A single phenylalanine marked one end of the site, lying in a loop just beyond a helical surface where small, nonpolar side chains alternated with charged ones. It belonged to a Brassicaceae protein annotated as containing a ternary complex factor MIP1 leucine-zipper domain, and the sequence used may represent only one domain. The binder was a 72-residue miniprotein that presented two helices to this target. All structures and binding effects described here were computed rather than measured.

Target sequence: MDLDMIAANLETIEDRLQELEEEKRDSEHALGRLLQHPPALYPELVGQQMQELRNRIRRLEQRISGLLRAKEALIVSGASRVALAFNRDPPGN

Starting binder: MSLKEILFELAEEIMELLREYDELNRKIEEAAESGGDPDELKKLIEAKEKVLDKLDKAFKAFAKTMKALEKQ

Each variant was made from the incumbent, the best design up to that point. Replacements and positions always refer to the binder.

## Variant 1: positions 7, 18 and 22

The first variant combined L to M at position 7, L to I at 18 and D to F at 22. It was predicted to bind much more weakly than the incumbent, and no reliable complex emerged. These first-helix residues had rested on target V82, rested on target E72 and formed a salt bridge with target R69, respectively. Phenylalanine could not preserve that charge pair, but the responsible replacement was not isolated.

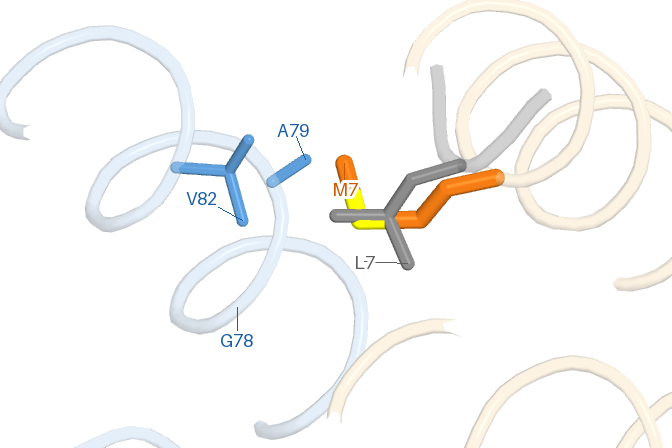
L to M at position 7 near target G78, A79 and V82, with the old side chain gray, the new one orange and target residues blue. These views use one predicted model apiece and draw its polar contacts as dashes; the discussion ignores those that don't recur across predictions.

## Variant 2: position 18

Following L to S at position 18, predicted binding fell sharply. Leucine had lain against target E72, whereas serine gave no dependable pose. Even glutamate has a nonpolar stem, and a short, polar side chain was probably poorly suited to covering it.

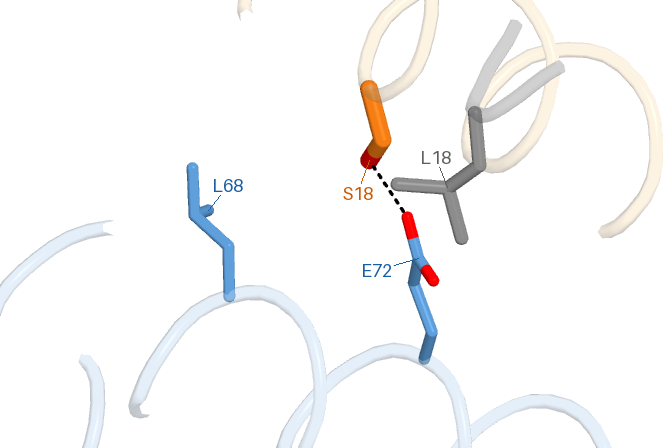
L to S at position 18, beside target L68 and E72.

## Variant 3: position 18

Modelling L to Y at position 18 also suggested far poorer binding. Again, no trustworthy arrangement replaced leucine's contact with target E72. Since both a smaller and a larger residue had fared badly, the position seemed to depend on leucine's particular shape and nonpolar character.

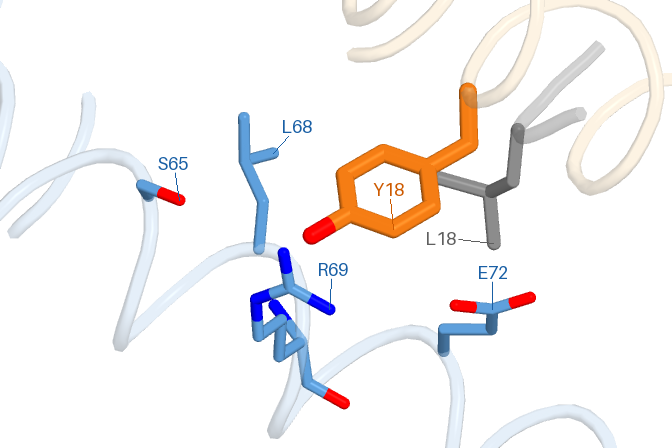
L to Y at position 18, among target S65, L68, R69 and E72.

## Variant 4: positions 7, 14 and 48

With L to V at position 7, I to L at 14 and K to F at 48, the binder was expected to associate less readily than the incumbent. Positions 7 and 14 kept their contacts with target V82 and I75, while position 48, on the second helix, traded a salt bridge with target E61 for packing on target E21.

The pose shifted. Binder Y21 met target E21 and binder N25 hydrogen-bonded to target K24, but binder D22 lost its bridge to target R69 and approached the like-charged target E72. The poorer charge pairing may have outweighed the new contacts.

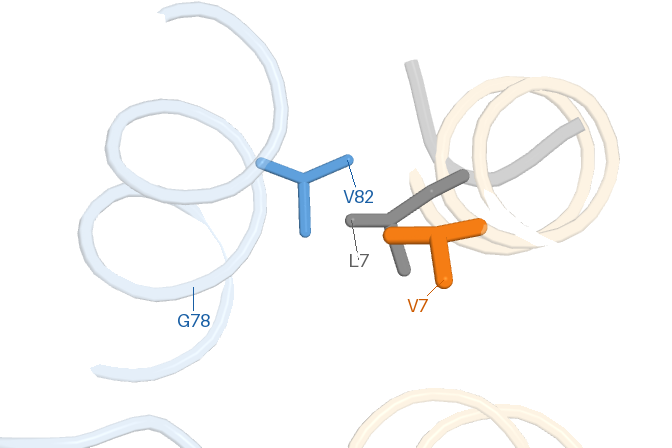
L to V at position 7, near target G78 and V82.

## Variant 5: positions 18 and 59

This variant carried L to F at position 18 and F to M at 59, and its predicted binding was weaker. The ring at 18 reached target L68 and R69 as well as E72, and methionine retained the contacts with target K71 and I75. However, binder M15 lost touch with target E72, and binder A63 with target A7. Wider contact at one position may have disturbed the fit elsewhere.

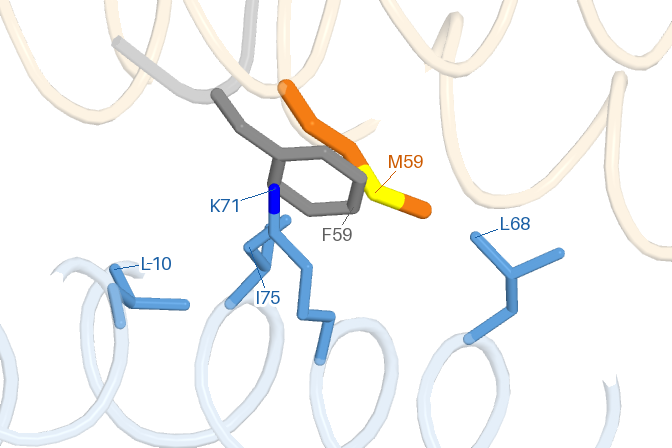
F to M at position 59, among target L10, L68, K71 and I75.

## Variant 6: positions 8, 18 and 59

After F to V at position 8, L to R at 18 and F to M at 59, computed binding was greatly reduced, with no credible pose. Binder F8 had spanned target A79, V82, A83, R88 and P91, a surface valine could hardly cover. Arginine might in principle have paired with target E72, but the combination showed no sign of a benefit.

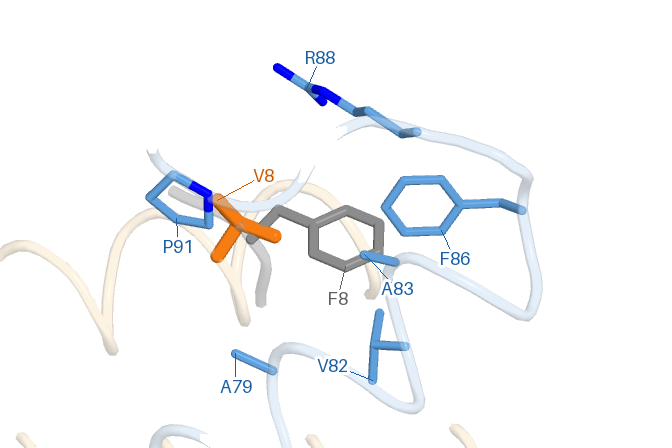
F to V at position 8, near target A79, V82, A83, F86, R88 and P91.

## Variant 7: positions 21 and 62

Calculations on Y to N at position 21 with F to W at 62 pointed to much poorer binding. No pose could be trusted. Binder Y21 had leaned on target L68, and binder F62 had touched both target L10 and I75, residues far apart in sequence. Asparagine may have offered too little surface, or tryptophan too much bulk.

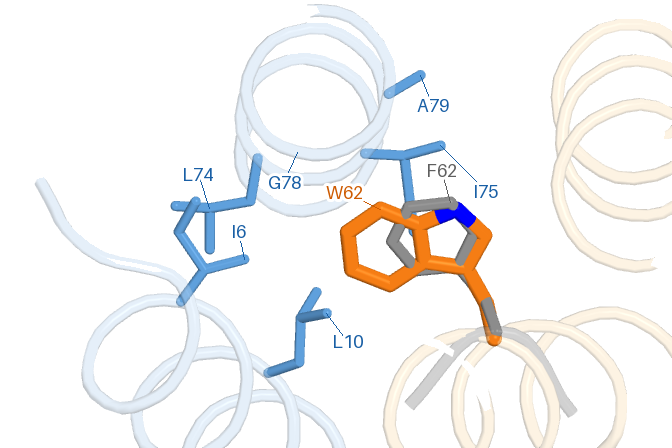
F to W at position 62, near target I6, L10, L74 and I75.

## Variant 8: positions 4, 18 and 59

A binder bearing K to I at position 4, L to H at 18 and F to Y at 59 was predicted to engage the target less readily. Isoleucine still met target V82 and F86, and histidine touched target L68 as well as E72. Tyrosine kept target K71 and I75 and added a hydrogen bond to the backbone of target E72.

Binder L69 also reached target V82, but binder A63 and K67 lost their packing on target A7, and binder M66 left target G78. Loosening of the second helix may have cost more than the additions supplied.

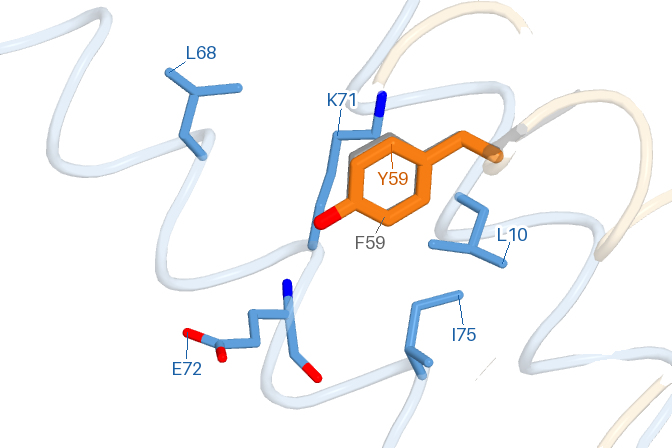
F to Y at position 59, beside target K71, E72 and I75.

## Variant 9: positions 4, 7 and 48

The next variant joined K to W at position 4, L to H at 7 and K to Y at 48. It bound more weakly in the model, and its placement was uncertain. Positions 4 and 7 had both covered target V82, with position 4 also touching target F86. A more polar residue at 7, crowding at 4 or loss of the salt bridge from 48 to target E61 could each have contributed.

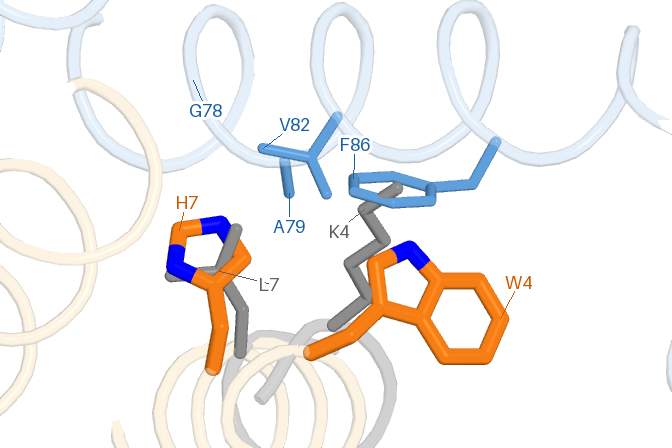
K to W at position 4 and L to H at 7, near target V82 and F86.

## Variant 10: positions 8, 15 and 67

Following F to N at position 8, M to K at 15 and K to I at 67, predicted binding declined, and no reliable pose remained. Polar residues replaced those covering the target's A79, V82 and A83 patch and its E72 and V76 pair. Isoleucine, meanwhile, could not maintain the salt bridge from 67 to target E11. All three changes plausibly mismatched their surroundings.

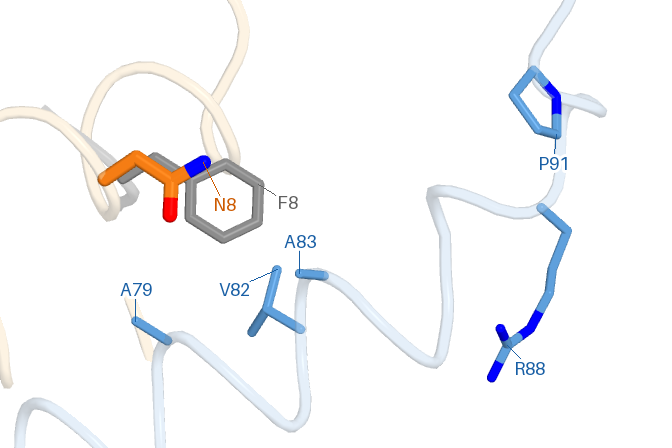
F to N at position 8, near target A79, V82, A83, R88 and P91.

## Variant 11: position 52

Modelling L to H at position 52 suggested far weaker binding. The complex lost any dependable pose although leucine had only grazed target L68, so direct contacts did not explain the result. The leucine may have helped hold the binder's own helices together.

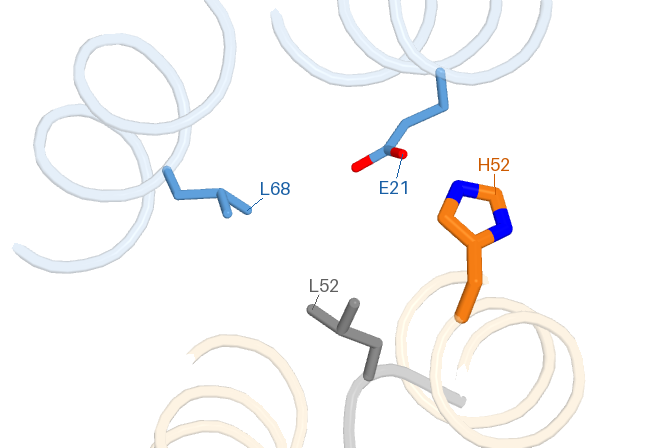
L to H at position 52, near target E21 and L68.

## Variant 12: position 15

With M to F at position 15, the binder was expected to associate more readily, and it became the incumbent. Methionine had touched target E72 and V76, whereas phenylalanine lay on target I75 and V76. A rigid ring probably suited these two branched, nonpolar residues better, even though binder M66 lost contact with target G78.

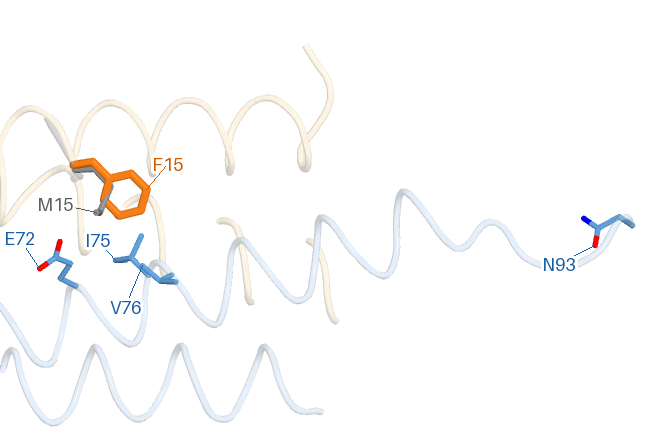
M to F at position 15, beside target E72, I75 and V76.

## Variant 13: position 8

The variant with F to I at position 8 was predicted to bind much more weakly than the new incumbent. Both side chains touched target A79, V82 and A83, so the identity of the partners offered no explanation. A broad ring may have covered this shallow, alanine-rich patch more completely, consistent with the earlier valine and asparagine variants.

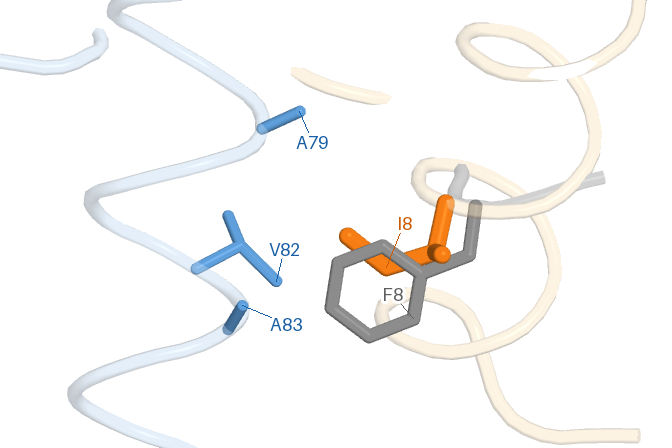
F to I at position 8, against target A79, V82 and A83.

## Variant 14: position 21

After Y to F at position 21, computed binding dropped steeply. The ring still rested on target L68, and only the hydroxyl had gone. That group evidently mattered to the prediction, although the incumbent's contacts did not reveal why.

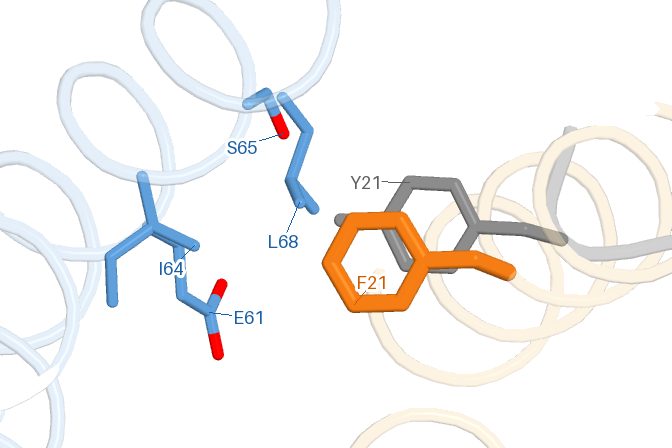
Y to F at position 21, near target E61, I64, S65 and L68.

## Variant 15: position 21

Calculations on Y to D at position 21 likewise indicated far poorer binding, this time without a credible pose. Aspartate removed the ring that had met target L68 and brought negative charge near target E61. Taken with the phenylalanine variant, this suggested that both ring and hydroxyl were useful.

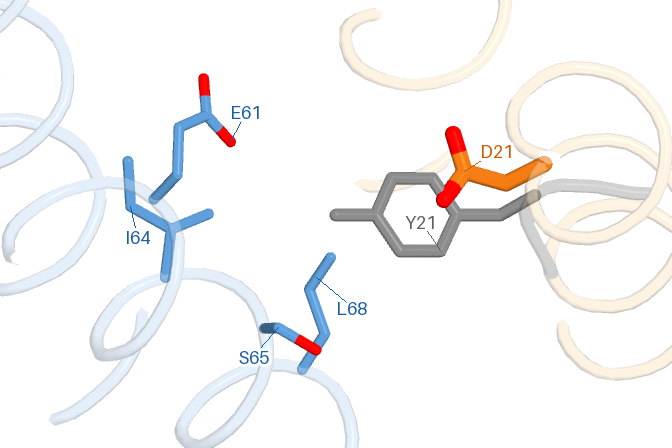
Y to D at position 21, near target E61, I64, S65 and L68.

## Variant 16: positions 14, 52 and 69

A binder with I to A at position 14, L to V at 52 and L to F at 69 was expected to associate far less readily. Alanine scarcely reached target I75, which isoleucine had packed against, and position 52 exchanged a glancing contact with target L68 for one with target E21. The ring at 69 added target L3 and F86 to the existing V82 contact.

Binder Y21 gained a hydrogen bond to target E21 and packing on target I64, and binder N25 bonded to target K24. The salt bridges from binder D22 to target R69 and binder K48 to target E61 disappeared. Thinner packing in the middle of the interface was one plausible cause of the decline.

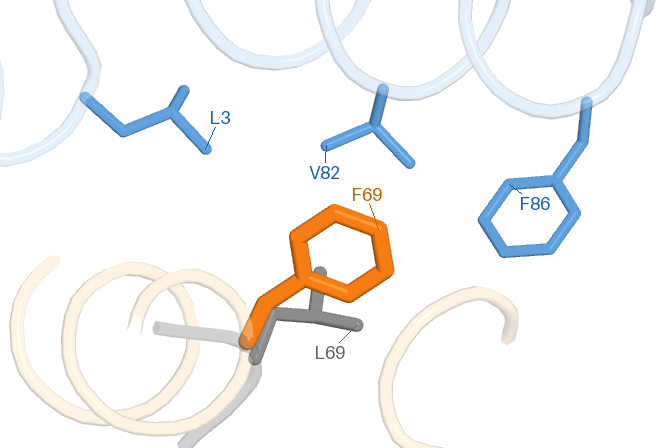
L to F at position 69, near target L3, V82 and F86.

## Variant 17: positions 50 and 66

This variant paired K to E at position 50 with M to L at 66. It was predicted to bind more strongly, and both replacements were carried forward. Position 50 had no lasting target contact in either form, and position 66 touched target L3, I6 and A7 before and after. The contacts therefore left the gain unexplained, and either a snugger leucine or the altered surface charge could have helped.

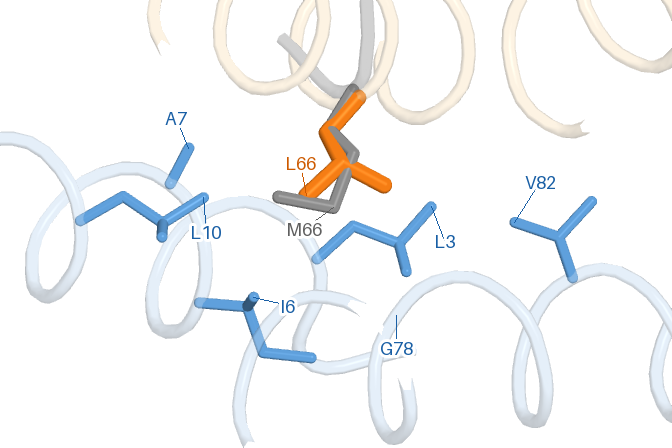
M to L at position 66, among target L3, I6, A7, L10, G78 and V82.

## Variant 18: positions 59, 63 and 70

Following F to Q at position 59, A to V at 63 and E to H at 70, predicted binding was enhanced, and this variant became the incumbent. Glutamine gave up target I75, kept target K71 and reached target E14, a charged setting suited to a polar residue. Valine extended alanine's contact with target A7 to L10 and E11. Histidine retained target L3 and D4 without placing negative charge beside the aspartate.

Binder L18 gained target L68, and binder Y21 both packed on and hydrogen-bonded to target E21. Salt bridges from binder D22, K48 and E49 to target R69, E61 and K24, respectively, were lost. Fuller packing and reduced repulsion may have compensated, but no replacement could be credited alone.

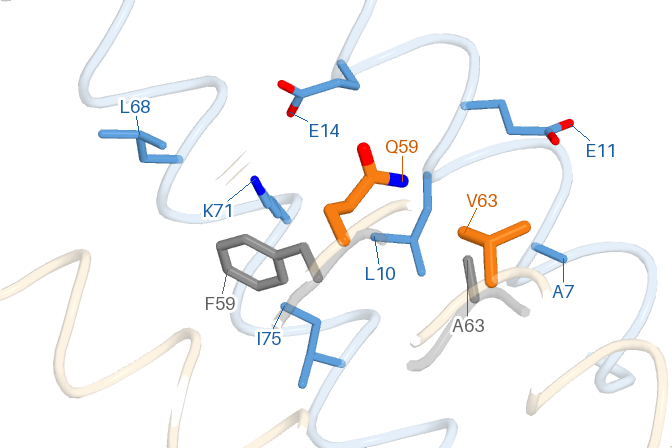
F to Q at position 59 and A to V at 63, near target A7, L10, E11, E14 and K71.

## Variant 19: position 46

Modelling E to D at position 46 suggested essentially unchanged binding, and the incumbent was retained. Neither residue made steady contact with the target, so shortening the side chain while keeping its charge had little to disturb.

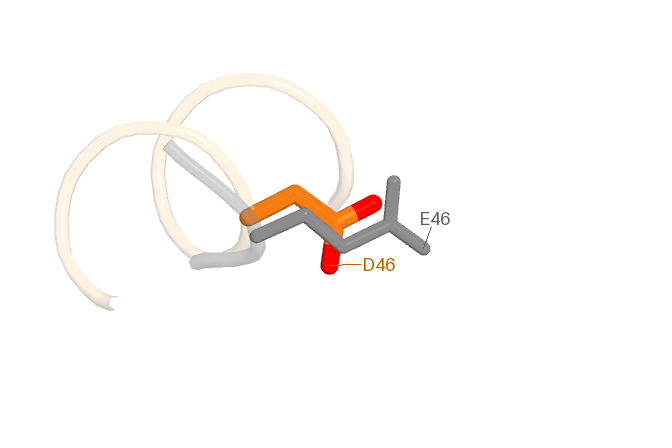
E to D at position 46, with no target residue close enough to be drawn.

## The resulting interface

The best design was variant 18, which carried F15, E50, Q59, V63, L66 and H70. It was predicted to bind far better than the starting binder, with a confidently modelled interface.

Final binder: MSLKEILFELAEEIFELLREYDELNRKIEEAAESGGDPDELKKLIEAKEEVLDKLDKAQKAFVKTLKALHKQ

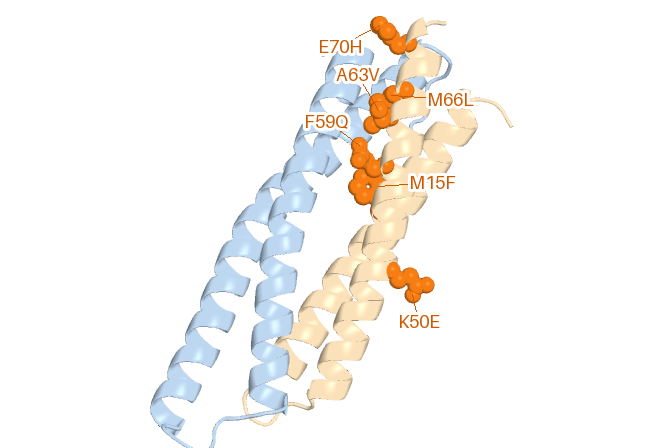
The final complex, with the target pale blue, the binder pale orange and side chains that differ from the start shown as orange spheres.

The predictions favored nonpolar coverage of the target from I75 to A83, with aromatic rings at binder positions 8 and 15 supported by binder L7, I14 and F62. Around target L68, E72 and E21, they favored leucine at 18 and tyrosine, hydroxyl included, at 21. Leucine at 52 was also preferred despite its slight initial contact.

Along the target's N-terminal helix, the favored combination placed aliphatic residues at 63 and 66, lysine at 67 opposite target E11, glutamine at 59 and histidine at 70 beside target D4, although none was tested singly. The predictions argued against shrinking the ring at 8, altering 21, or introducing polar residues at 18 and 52. Extra contacts and individual salt bridges were unreliable guides, and the target appeared to reward a close fit along both binder helices.